Researcher: A phenylalanine sits at one end of this site on a bacterial DUF86 domain-containing protein, beside a helical surface of hydrophobic and charged residues.

The target is: MRLESKKILEDIRSAAANILDFTKGKNFDDYVSDQMLRSAVERQFEIIGEALNRLAKFDAQTISKISYFERIISFRNILIHGYDVVDSAVVWDVIQKDLPELHNEIKAMIES

The starting minibinder is: MSYQEALKEAAPYLKEVLREEIRASGGRMTEEEVRAVAVRLARDYMRERGYEIDEEDLWAFVWIGRALLFLYRRRNQ

Predicted complex (target, then binder):
């Protein structure tokens, strides 16, 4: 793996880790009621999406190994800046069900 | 209208239709049933505008369906 690609992957890993840390020990009600928390999470997903786009342009071979990248890009484009509780529930569900898999996948790619 | 603009318009439309279908079922729709409806609605919406929706973009609407079912059950449980 190219050094620049590894740096981009580390940005994704770090942003994913931040989201997991920010939401640790919190429930959905905490997330919905805390605008600062939502803004921080949304910013980290923007970082992830921008980094995935850069990786896709820079290293198509590496990006092809990330099973969730298109879903994250689509998620960001369609939903992440919505202001209704449905959008918050989607983000929360992605954090709970999908983000840990992305984080583990990225970690494995960096370590390989 | 562009593909991306149509996708963004589809989101509020699907939220309204899916919310009503879940409500009408009394929350008895399964996640698989809600997913099937979400996929169908998203495909139909985009086809009416001359587009075949990409498989990756369908996931946003699957996630909307899951969220709506979750919110309904939480409110009515």
């Amino acid at each position: 793996m190219r050094l620049e690609s590894k740096k981009i992957l580390e940005d994704i890993r770090s942003a994913a880790a931040n989201i997991l840390d920010f939401t640790k020990g919190k429930n959905f009600d905490d997330y919905v009621s805390d605008q600062m928390l939502r803004s921080a999470v949304e910013r980290q997903f923007e970082i992830i999406g921008e980094a995935l786009n850069r990786l896709a342009k820079f290293d198509a071979q590496t990006i092809s190994k990330i099973s969730y990248f298109e879903r994250i890009i689509s998620f960001r484009n369609i939903l992440i800046h919505g202001y209704d509780v449905v959008d918050s529930a989607v983000v929360w569900d992605v954090i709970q069900k999908d983000l840990p898999e992305l984080h583990n996948e990225i970690k494995a790619m960096i370590e390989s | 209208m562009s593909y991306q603009e149509a996708l963004k318009e589809a989101a509020p439309y699907l939220k309204e239709v899916l919310r009503e279908e879940i409500r009408a079922s009394g929350g008895r729709m399964t996640e698989e049933e809600v997913r099937a409806v979400a996929v169908r609605l998203a495909r139909d919406y985009m086809r009416e505008r001359g587009y075949e929706i990409d498989e990756e973009d369908l996931w946003a609407f699957v996630w909307i369906g899951r969220a709506l079912l979750f919110l309904y059950r939480r409110r009515n449980q």

How do they meet?

Modeller: The structures and the effects on binding are all computed, not measured. That phenylalanine is target F28, which meets F70, L71 and R74 of the binder's third helix. The same helix lies along target I78, L79, V86 and V90, while K15 in the binder's first helix pairs with target D84 and D87.

Researcher: What happens with D57Y and A67K in the binder's third helix?

Modeller: Predicted affinity decreases sharply. Originally, D57 hydrogen-bonds to target S74, and A67 nestles against target A89 and V90. Lysine may crowd that spot, but the mutant cannot be placed reliably, and either change could be responsible.

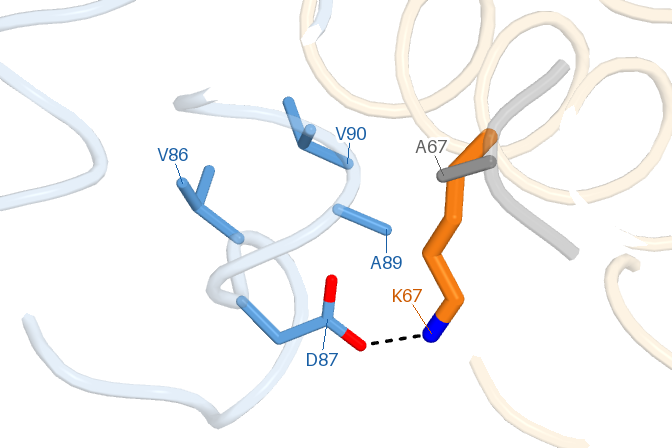
A67K is shown near target V86, D87, A89 and V90, with the old side chain gray, the new one orange and target residues blue. Throughout, dashed lines are the polar contacts of just the one model drawn; the text goes by what most predictions agree on, which may be fewer bonds.

Researcher: And F70K alone?

Modeller: It lowers predicted affinity. The binder loses an aromatic ring that rests on target F28. Lysine is probably a poorer partner there, though the mutant's binding geometry is uncertain.

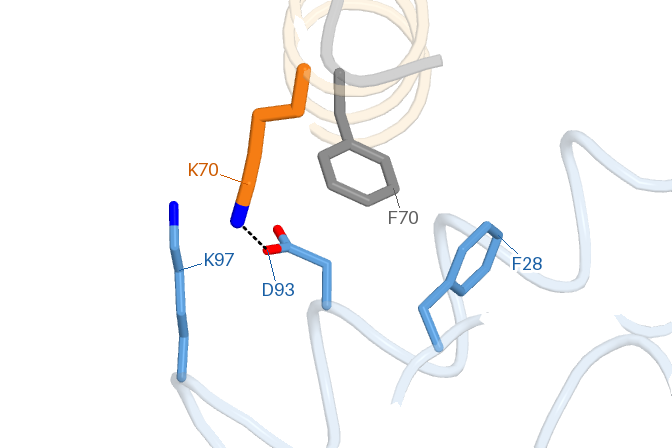
F70K is shown with target F28, D93 and K97.

Researcher: What about D57E with A67V?

Modeller: Predicted affinity falls. Lengthening D57 might disturb its hydrogen bond to target S74, and branched valine might fit poorly against target A89 and V90. Without a dependable structure, both remain guesses.

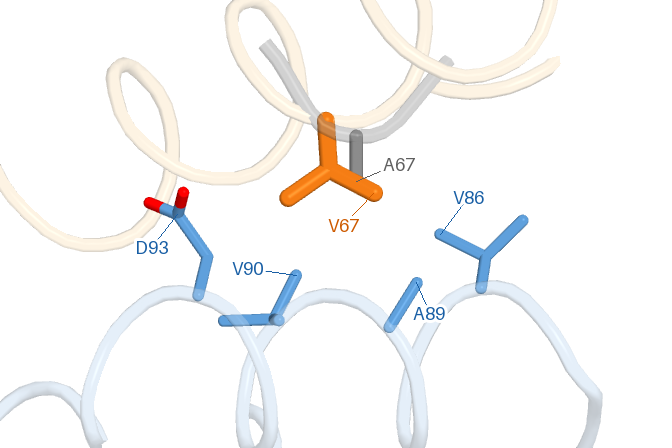
A67V is shown with target V86, A89, V90 and D93.

Researcher: How do W59E and I64V fare?

Modeller: They decrease predicted affinity. W59 lies against target R71, and I64 against target L79. Both changes remove nonpolar surface, which may matter, but where the new side chains sit is unresolved.

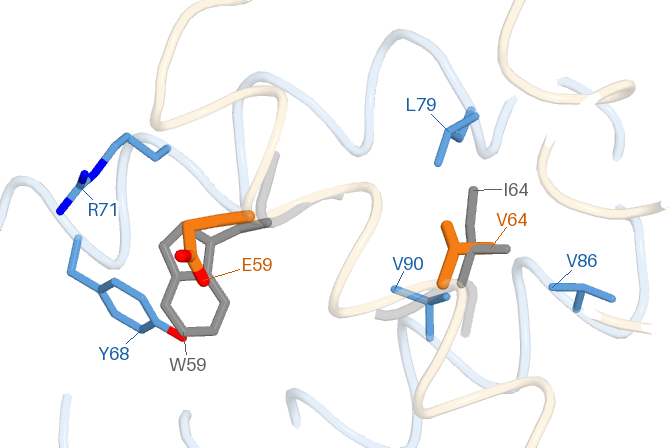
I64V and W59E appear with target Y68, R71, L79, V86 and V90.

Researcher: What do Q4Y and A60V do?

Modeller: Predicted affinity increases, and this mutant becomes the working design. In the first helix, Q4 only grazes target N77, whereas tyrosine rests against it and hydrogen-bonds to its backbone. V60 keeps alanine's contacts with target I78 and L79 and also reaches S74. Both plausibly fill spare room, so neither gets sole credit.

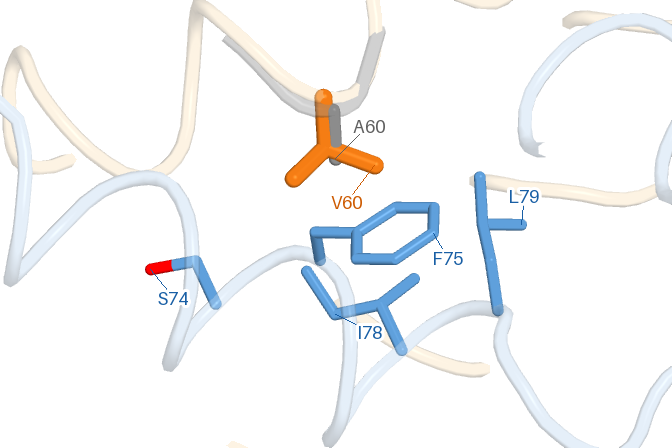
A60V is shown with target S74, F75, I78 and L79.

Researcher: From there, what about Y4M and E56P?

Modeller: Predicted affinity rises, so both are kept. M4 still touches target N77, without the hydrogen bond. E56 forms a salt bridge with target R71 but also lies near the like-charged E70. Proline contacts both without a charge, and binder E55 now pairs with R71. Relief of repulsion may help, as may proline's suitability near the start of a helix, though the two changes are not separated.

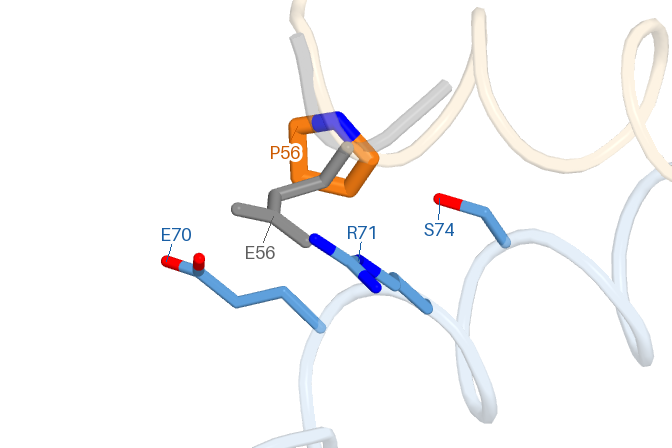
E56P is shown with target E70, R71 and S74.

Researcher: And R66M with L68K?

Modeller: There is a large decrease in predicted affinity. The changes remove R66's salt bridge to target D93 and put a charge where L68 meets target V86. Either could be costly, but no trustworthy arrangement emerges for this mutant.

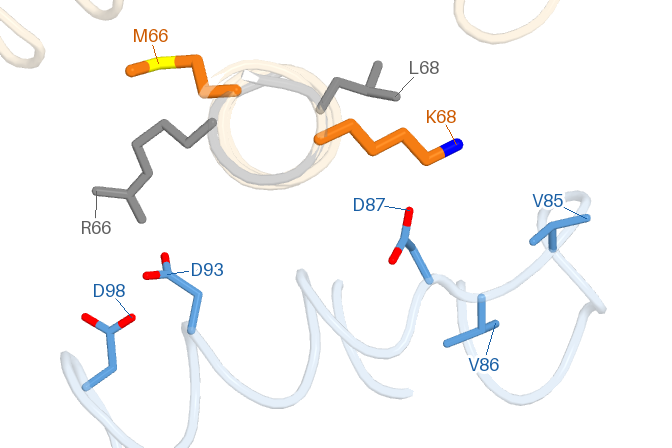
L68K and R66M appear with target V85, V86, D87, D93 and D98.

Researcher: What comes of I64A and R74Q?

Modeller: Predicted affinity goes down. Alanine loses I64's contact with target L79 and only brushes V90. Glutamine gives up R74's salt bridge to target D29 and scarcely reaches F28. Lost packing and lost charge pairing may both contribute.

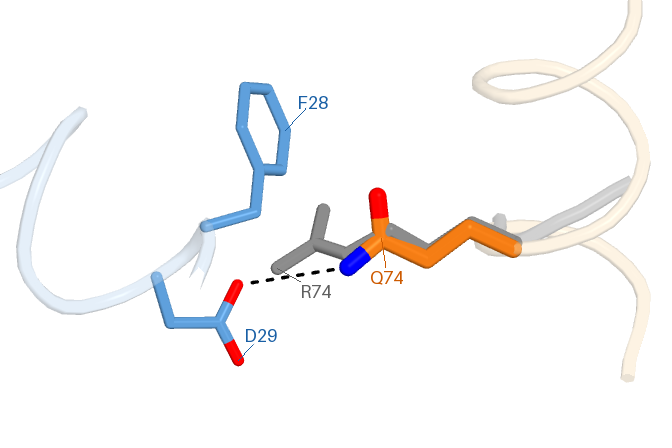
R74Q is shown with target F28 and D29.

Researcher: What does D57K do by itself?

Modeller: It decreases predicted affinity. In the working design, D57 hydrogen-bonds to target S74 and leans on I78, while lysine merely skims target E70 and S74. The bridge from binder E55 to target R71 also disappears. A short hydrogen-bond acceptor seems to suit this position.

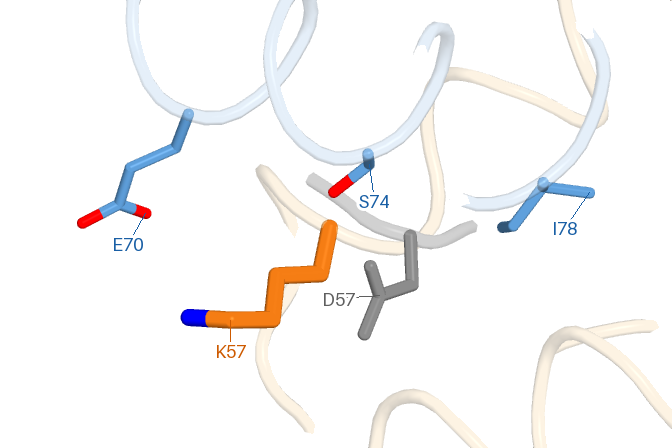
D57K is shown with target E70, S74 and I78.

Researcher: And W63K?

Modeller: Predicted affinity increases greatly, and K63 joins the working design. Tryptophan lies against target R71, F75, V90 and V94. Lysine retains contact with V90 and forms salt bridges with target D93 and D98. Its hydrocarbon stem and charged tip probably suit this border between nonpolar and acidic surfaces. Elsewhere, binder R19 pairs with target D84, and binder W59 reaches target D98.

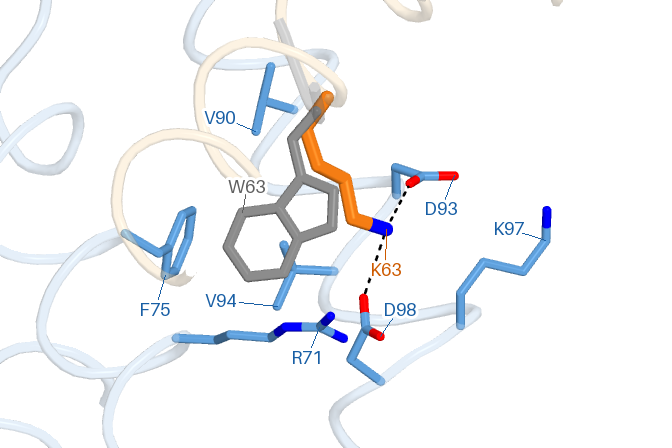
W63K is shown with target R71, F75, V90, V94, D93 and D98.

Researcher: How about E31K and D54R?

Modeller: Predicted affinity is essentially unchanged, so neither is kept. Position 31, in the second helix, has no lasting target contact either way. R54, in a loop, gains a salt bridge to target E70, but binder R66 loses its bridge to target D93, perhaps offsetting that.

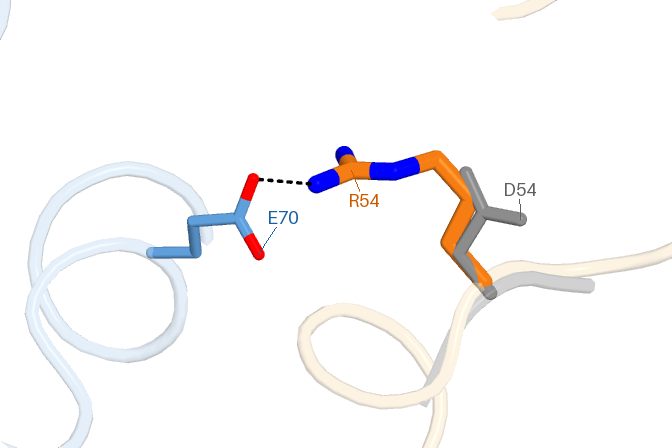
D54R is shown with target E70.

Researcher: What follows from E55G and W59D?

Modeller: Predicted affinity drops steeply. Glycine loses E55's salt bridge to target R71. W59 spans target R71 and D98, whereas aspartate hardly reaches R71 despite their opposite charges. Glycine may also loosen the helix.

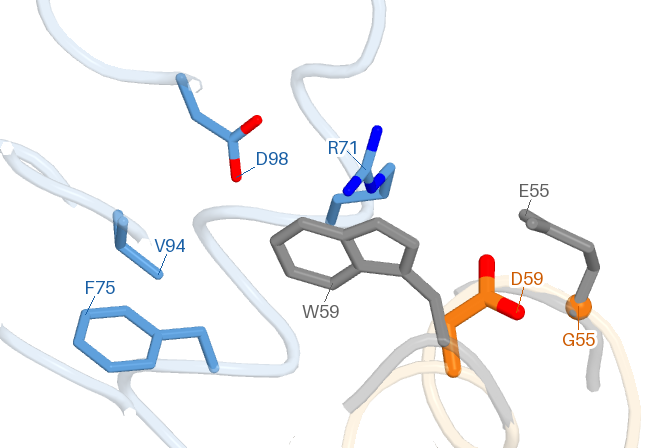
W59D and E55G appear with target R71, F75, V94 and D98.

Researcher: And W59Q with V60M?

Modeller: This pair greatly decreases predicted affinity. Glutamine loses the contacts with target R71 and D98, just grazing target Y68. Methionine keeps target F75 but trades S74, I78 and L79 for I72. Neighbouring binder residues switch partners too, suggesting that the helix shifts.

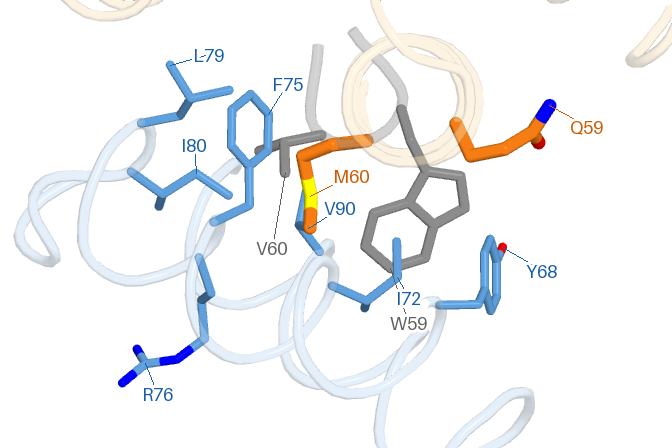
V60M and W59Q appear with target residues including Y68, I72, F75 and L79.

Researcher: What about P56H and K63M?

Modeller: Predicted affinity is much lower. Histidine keeps proline's contacts with target E70 and R71. Methionine still lies against target V90 and D93 but cannot form the salt bridges to D93 and D98. That points to lysine's charge, although binder E55 also loses its bridge to target R71.

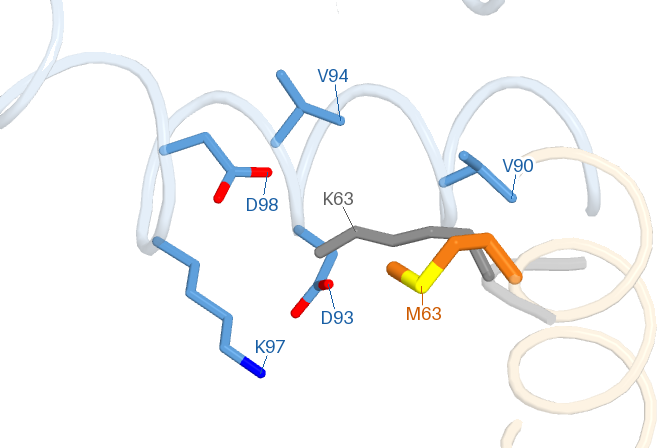
K63M is shown with target V90, D93, V94, K97 and D98.

Researcher: And P56E with K63L?

Modeller: Predicted affinity decreases. Leucine retains only target V90, losing the acidic partners. Glutamate touches target E70, R71 and S74, returning a negative charge to E70's neighbourhood. Either change could account for the decline.

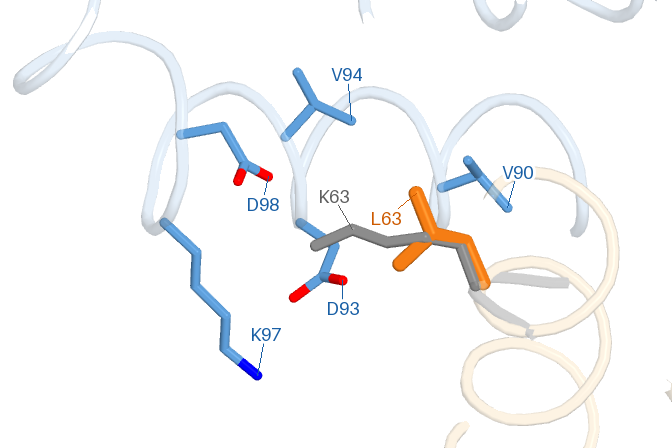
K63L is shown with target V90, D93, V94, K97 and D98.

Researcher: How does the mutant with K63E and L71F compare?

Modeller: Its predicted affinity falls a long way. Glutamate replaces lysine's salt bridges with a like charge beside target D93. Binder F71 meets the same target residues as leucine: F28, V85, V86 and A89. Charge reversal is the likelier cause, though the ring's bulk could contribute.

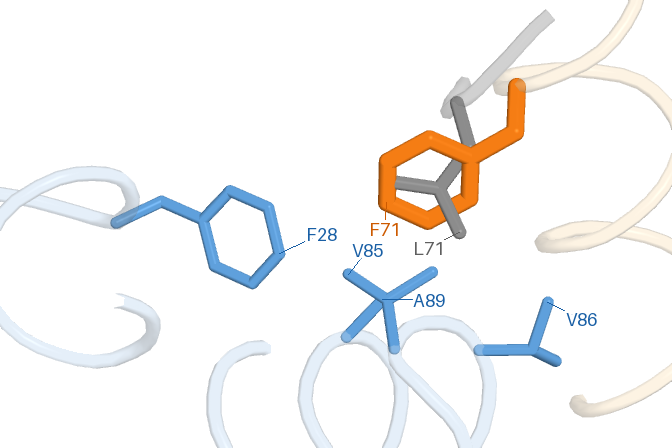
L71F is shown with target F28, V85, V86 and A89.

Researcher: What does Y13H do?

Modeller: Predicted affinity stays about level, and the working design keeps tyrosine. Neither side chain at this first-helix position makes a persistent contact with the target.

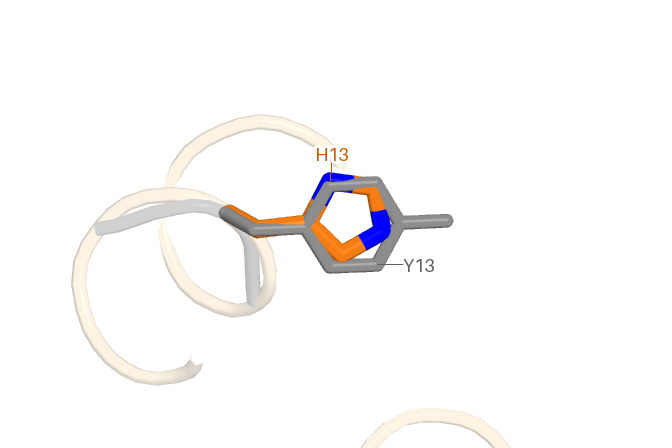
Y13H is shown with no target residue close enough to draw.

Researcher: And L7F with K63N?

Modeller: They bring a large drop in predicted affinity. Phenylalanine settles against target I78, which leucine only brushes. Asparagine, short and neutral, scarcely reaches target V90 and D93 and loses the salt bridges. Any benefit from the added packing appears too small to compensate.

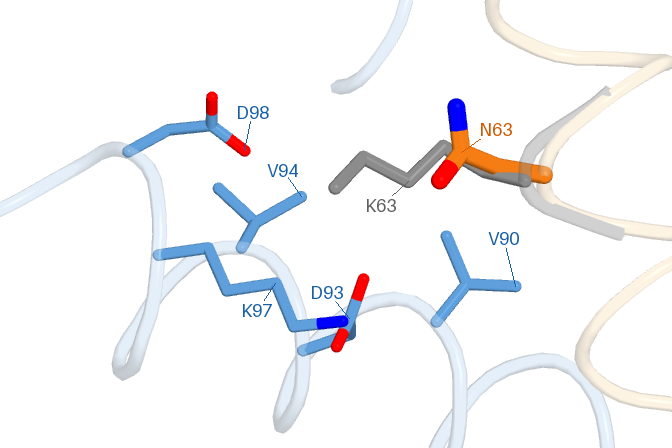
K63N is shown with target V90, D93, V94, K97 and D98.

Researcher: Which design comes out best overall?

Modeller: The one carrying Q4M, E56P, A60V and W63K relative to the start. Its predicted affinity is far higher, and its interface is modelled with confidence.

Its sequence is: MSYMEALKEAAPYLKEVLREEIRASGGRMTEEEVRAVAVRLARDYMRERGYEIDEPDLWVFVKIGRALLFLYRRRNQ

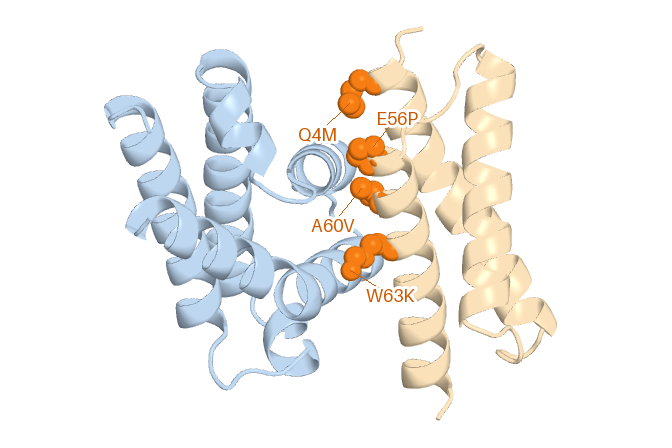
The whole final complex shows the target in pale blue and the binder in pale orange, with side chains that differ from the start as orange spheres.

Researcher: So what does this target want from a binder?

Modeller: The predictions favor a helix with nonpolar packing bordered by matched charges. The clearest preference is lysine at binder position 63, facing target D93 and D98. Single changes also support aspartate at 57 for target S74 and phenylalanine at 70 for target F28, each over lysine.

Paired changes give less certain support for binder P56 beside target E70, binder E55 and W59 at target R71, and binder V60 and I64 on the patch around target L79. Farther along, the favored design keeps a small A67 and leucines at 68 and 71 against the surface around target V86 and A89, with arginines at 66 and 74 for target D93 and D29. The predictions argue against neutral or acidic residues at 63, smaller polar replacements for W59, trimming I64 or enlarging A67.